The target is signal peptidase I from Lachnotalea glycerini.

Target sequence: MQDGRFDLDSSSAKDFMSFLFEKKKINKIKIIGKSMEPTIMKGEVVRFENDISNLKVGDIVLFFNKDHLTTHRICEIILNYNTKYYITRGDSENSGVEKIKEEIILGKVLL

Starting minibinder sequence: NEEEQKKAFLKIYNKIKTAGDENVSIILTEAEDDGDDDTIVFTLELNIDGVEHDLEFISKDHKFTVKPN

Co-folded model of the target and the binder:
């Protein structure tokens, strides 16, 4: 038996999430992945700010990685033909590496 | 049913829009599925004017399910 669910079209979901971040309604994140261990342990609730105007190498950012949220550290900032890219990686061994643009970064973790 | 769930979501959305900023707190839970079949994208734990709600945005085949408290 399926639990009752409904399609929320992706534009409505995006509008809702944009509203939440724009109005600073989200100020804490519960981390359930292991990729930032031991810096952030699984289950920790950390503070979050959505001002990304001053991102630097070493900052920990939350971003959309396909259809799930990922919290990783900026290891490198690359400027290529006026396009800025951020190379991100988790602090734990064997964590994945991403190359992302600012557009998918939702904010940064405050430790 | 689906229409009732959608109405519940929209009621929560409207409550967030009308509550004062100091009366809304939200914890965003990132999701990483450890070995199960479904992907959970994120969960919001909301407190609006002292009333707690949970919203789950579960991604399965790029569809979202909302489960209000």

All structures here are models, and every effect on binding is predicted from them rather than measured.

The first mutant changes E to A at position 45 of the binder, and computed binding stays about level. The glutamate, in strand 2, only grazes target K30, and the alanine has no stable contact. A salt bridge appears between binder E32 and target K42, without evident benefit. The starting design remains the parent sequence.

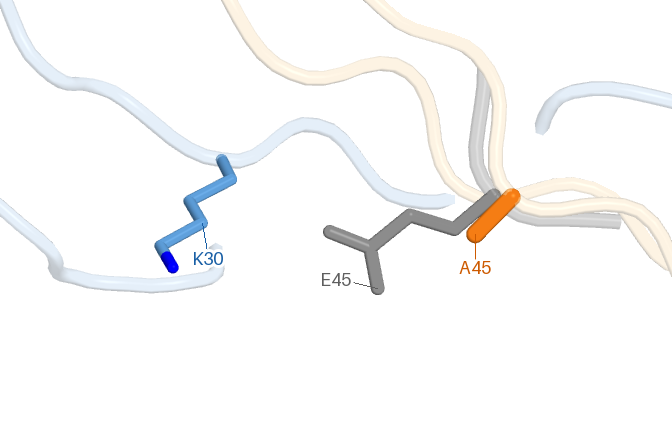
E to A at position 45 near target K30, with the old side chain in gray, the new one in orange and the target in blue. The close-ups each come from a single predicted structure, whose polar contacts are dashed; the text follows the consensus of the predictions, so the two can differ.

Changing K to L at position 6, in helix 1, also leaves computed binding essentially unchanged. Both side chains lie against target F6, so the lysine's aliphatic stem may already supply what leucine offers. The edit is not kept.

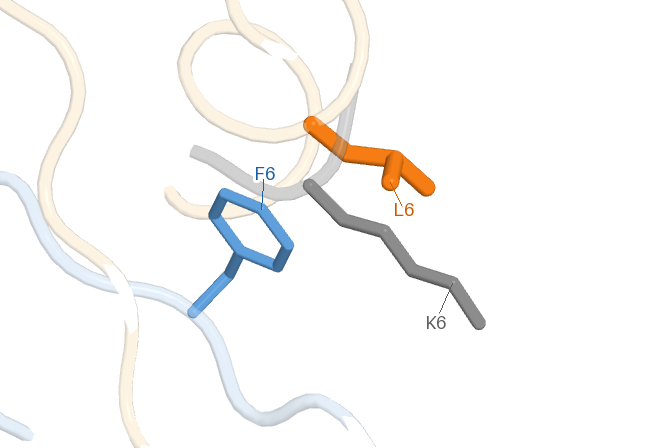
K to L at position 6, beside target F6.

With E to F at position 30, computed binding goes up. In strand 1, the glutamate touches target I31 and hydrogen-bonds to T71. Phenylalanine gives up the T71 bonds but packs against target I29, I31, L62 and L69, and its backbone pairs with I32 as well as K30. An aromatic ring probably suits this hydrophobic patch better than a carboxylate. This mutant becomes the parent sequence.

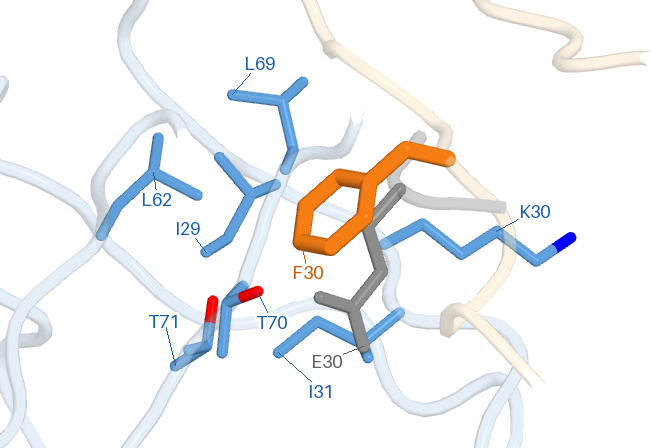
E to F at position 30, with target I29, I31, L62, L69 and T71.

The mutant with F to I at position 57 underperforms in silico and is dropped. From strand 3, phenylalanine reaches both A13 and F16 on the target helix, whereas isoleucine reaches only F16. The shorter side chain may underfill this space. The backbone bond between binder F30 and target K30 is also lost.

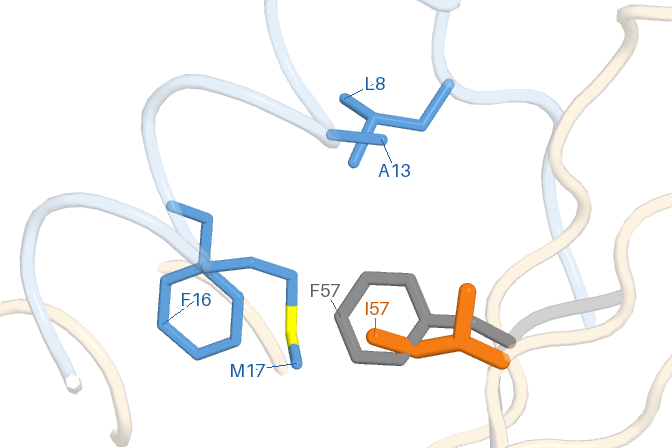
F to I at position 57, with target L8, A13, F16 and M17.

When Y to P at position 13 is paired with I to L at position 26, computed binding goes down sharply. Proline still meets target F16 and F19, as tyrosine does, while leucine keeps target L20 and I26 but loses K25. Proline lacks a backbone amide hydrogen and could distort helix 1, although the two effects cannot be separated. Neither edit is retained.

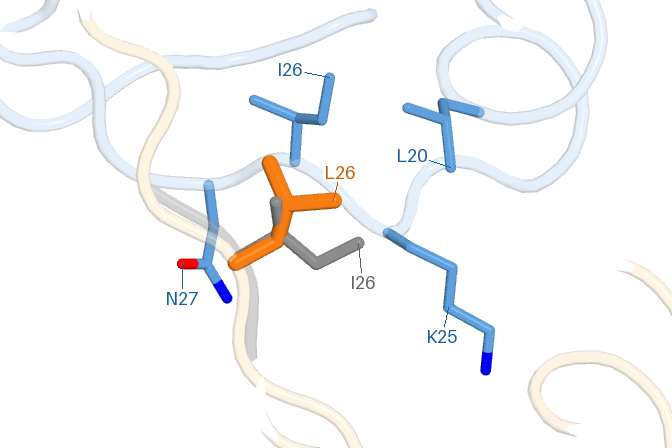
I to L at position 26, with target L20, K25, I26 and N27.

A mutant combining T to I at position 29 and F to W at position 30 underperforms in silico by a wide margin. Position 29 keeps its contacts with target K30 and I32. Tryptophan retains target L62 and L69 and hydrogen-bonds to the L69 backbone, but loses I29, I31 and the backbone pairing with K30 and I32. Its bulk may push the strands apart, though the other edit could contribute. Both are discarded.

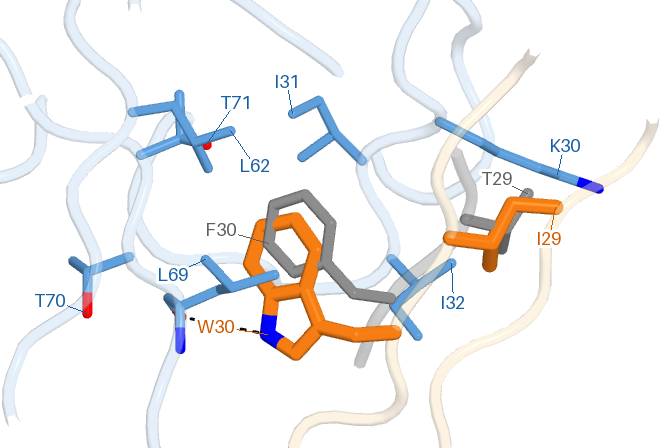
T to I at position 29 and F to W at position 30, with target K30, I32, L62 and L69.

E to S at position 2, together with F to H at position 30, gives about the same computed binding as the parent sequence. Serine largely withdraws from target F6 and loses a hydrogen bond to the D7 backbone, but also removes a like charge near D7. Histidine preserves the strand pairing, packs on target I31, L69 and T70, and hydrogen-bonds to T71, perhaps offsetting the loss of I29 and L62. The pair is not adopted.

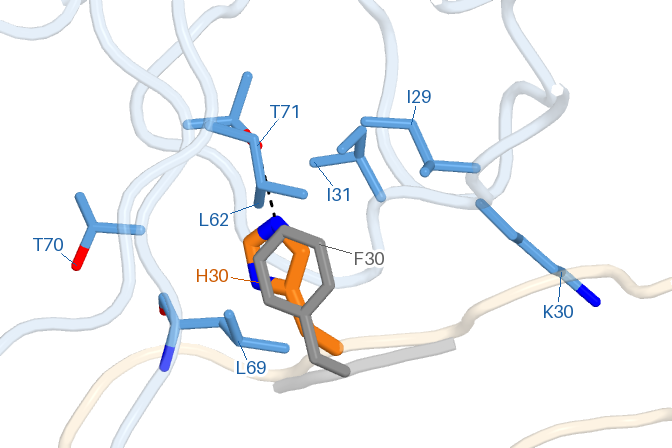
F to H at position 30, with target I29, I31, L62, L69, T70 and T71.

For F to M at position 30, computed binding goes down. Methionine keeps the backbone bonds and target L62 and L69, but trades I29 and I31 for T70. Hydrophobicity alone appears insufficient, and a flat, rigid ring may fit better than a flexible chain. Phenylalanine stays.

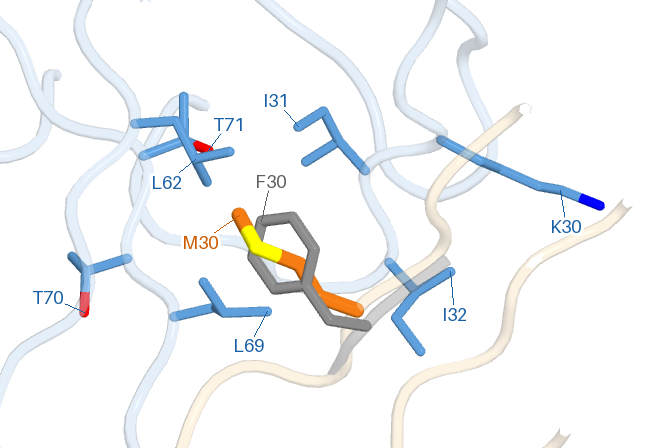
F to M at position 30, with target I31, L62, L69 and T70.

The edit D to N at position 21 makes no appreciable difference to computed binding. This loop residue exchanges a salt bridge with target K25 for a hydrogen bond to the same lysine, suggesting that the charge is dispensable. The parent sequence is unchanged.

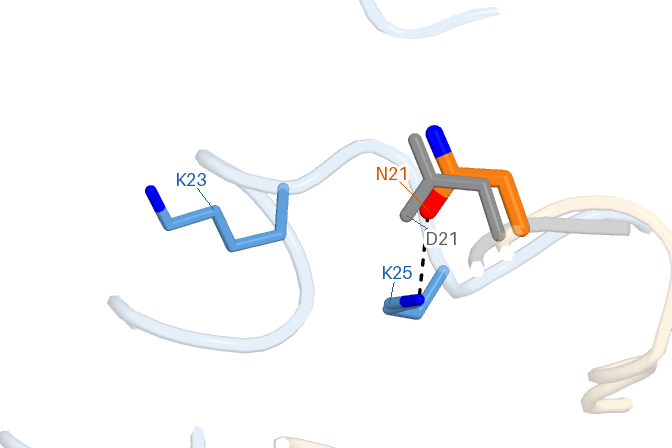
D to N at position 21, with target K23 and K25.

Combining D to N at position 21 with F to W at position 64 yields a mutant that outperforms the parent sequence in silico. The asparagine engages target K25 and the K23 backbone, and binder I16 and A19 gain backbone hydrogen bonds to K25. In strand 4, tryptophan has the same partners as phenylalanine: the target L8 backbone, S10 and A13. Since the asparagine alone is neutral, the gain probably comes from tryptophan or from the pairing, though the contacts at position 64 do not explain it. Both edits are carried forward.

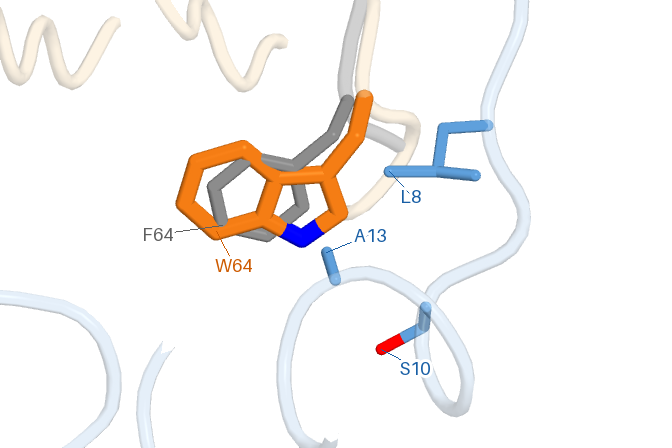
F to W at position 64, with target L8, S10 and A13.

On this new parent sequence, K to L at position 6 again leaves computed binding flat. Either residue rests on target F6 alone, and the edit is set aside.

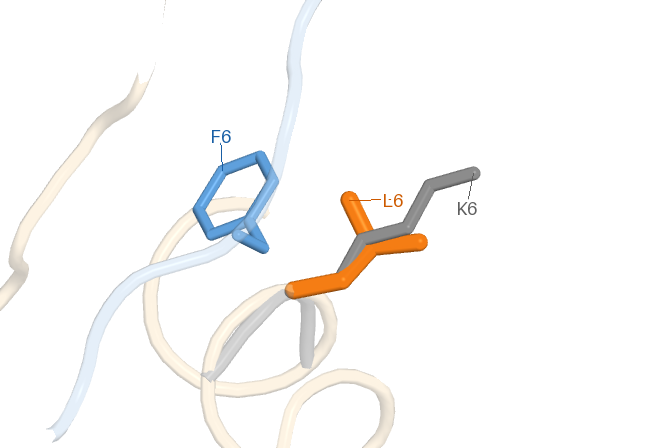
K to L at position 6, against target F6.

Computed binding goes up when K to L at position 6 is joined by F to W at position 42. Leucine keeps the contact with target F6. In strand 2, phenylalanine touches target F64 and L69, and tryptophan extends this to A13, K14 and M17, bridging the target's helix and sheet. Leucine alone is neutral, so this wider packing is the likely source of the gain. The double mutant becomes the parent sequence.

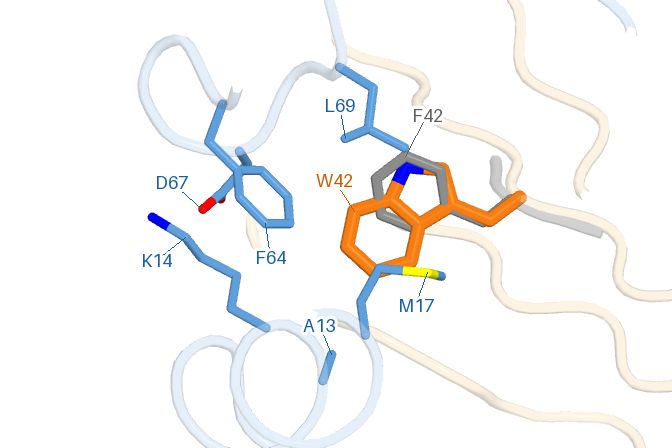
F to W at position 42, with target A13, K14, M17, F64 and L69.

The mutant carrying Q to N at position 5 underperforms markedly in silico. Glutamine in helix 1 lies against target G4, R5 and F6, while asparagine, one methylene shorter, holds none of them steadily. The backbone of binder E56 also loses its hydrogen bond to target R5. Side-chain reach seems important for securing this stretch of the target, and glutamine is retained.

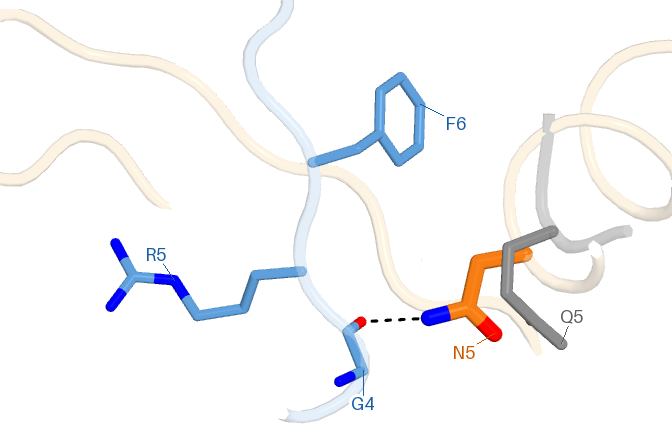
Q to N at position 5, with target G4, R5 and F6.

With I to T at position 27, computed binding holds steady. Both residues are beta-branched, which suits strand 1, and both contact target K28, so the added polarity appears tolerated. The edit is not taken up.

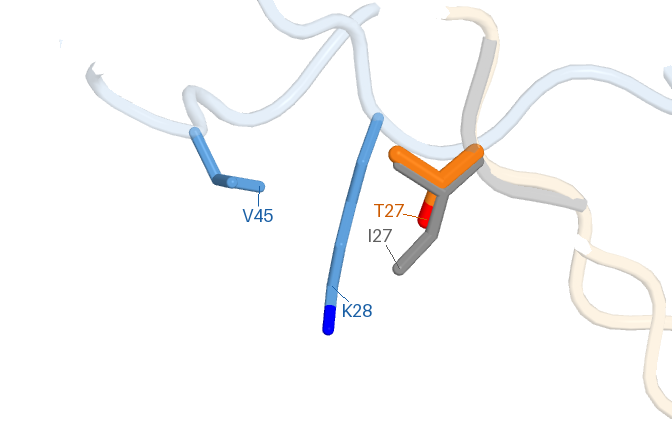
I to T at position 27, with target K28 and V45.

L to E at position 28 makes computed binding go down steeply. Leucine packs among target M17, F21 and I26, while its backbone pairs with K28 and K30. The mutant cannot be placed on the target with confidence, so its contacts are unknown. Burying a carboxylate among these nonpolar residues would plausibly be costly, and leucine stays.

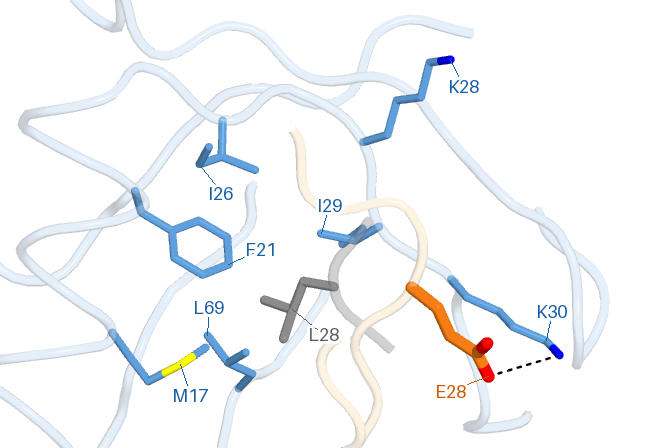
L to E at position 28, with target M17, F21, I26, K28 and K30.

A mutant with E to S at position 2 and S to D at position 25 performs on par with the parent sequence in silico. The new serine keeps target F6 but loses both the backbone hydrogen bond and the like-charge encounter at D7. In strand 1, aspartate turns a glancing contact with target N27 into a hydrogen bond. These changes may be minor or may cancel, and neither is kept.

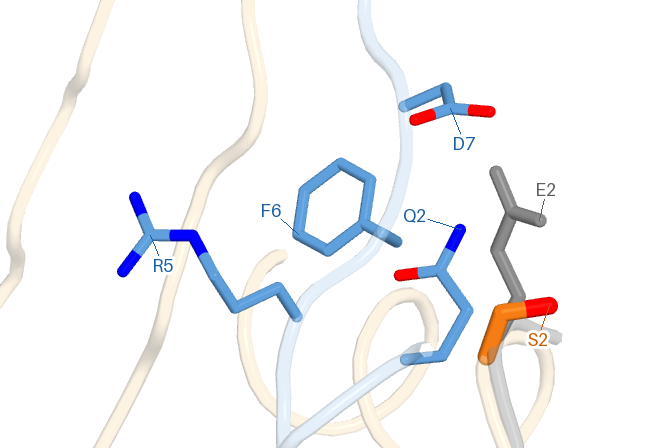
E to S at position 2, with target R5, F6 and D7.

F to E at position 30 plus E to H at position 32 underperforms in silico. Glutamate at 30 contacts target L69, T70 and T71 but loses I29, I31, L62 and the backbone bond to I32. In the following loop, histidine turns to target H68, abandoning the old glutamate's contacts with I32, G33, K34 and S35. Undoing the earlier gain at position 30 could account for the drop, so the histidine's own effect is unclear. Both edits are rejected.

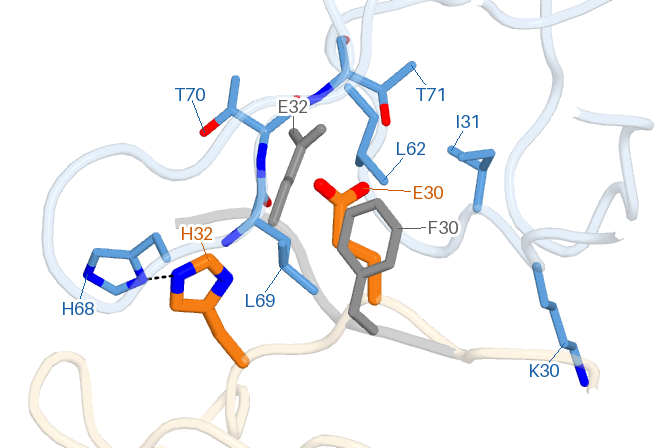
F to E at position 30 and E to H at position 32, with target I31, L62, H68, L69 and T71.

The best design overall carries K to L at position 6, D to N at 21, E to F at 30, F to W at 42 and F to W at 64. It far outperforms the starting design in silico, with a confidently modeled interface.

Final minibinder sequence: NEEEQLKAFLKIYNKIKTAGNENVSIILTFAEDDGDDDTIVWTLELNIDGVEHDLEFISKDHKWTVKPN

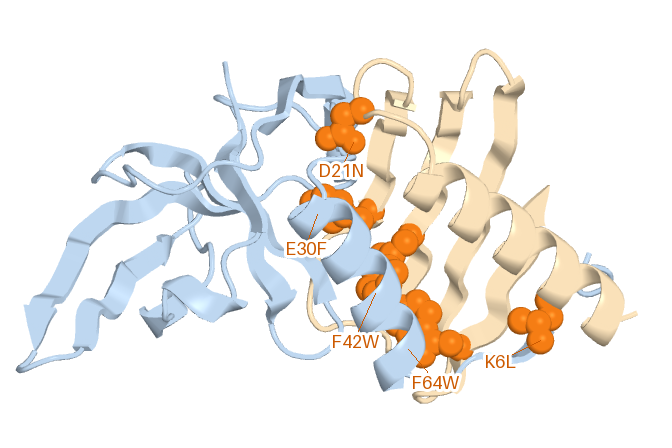
The final complex, with the target in pale blue, the binder in pale orange and side chains that differ from the start as orange spheres.

For this target, the predictions favor backbone pairing supported by well-fitted hydrophobic side chains. Binder strand 1 pairs along target N27 to I32, with leucine at position 28 facing target M17, F21 and I26. At position 30 they favor a medium-sized ring against target I31 and L69: phenylalanine, or possibly histidine. Large aromatics suit the target helix around A13, with tryptophan at 42, phenylalanine at 57 and probably tryptophan at 64. Binder strand 4 pairs with target F6 and L8, and position 5 appears to need glutamine's reach toward G4 to F6. Positions 2, 6, 21, 25, 27 and 45 tolerate the substitutions tried.

The predictions argue against glutamate at 28 or 30, methionine at 30, and shorter side chains at 5 or 57. Proline at 13 and tryptophan at 30 are also suspect, although each is tested only alongside another edit.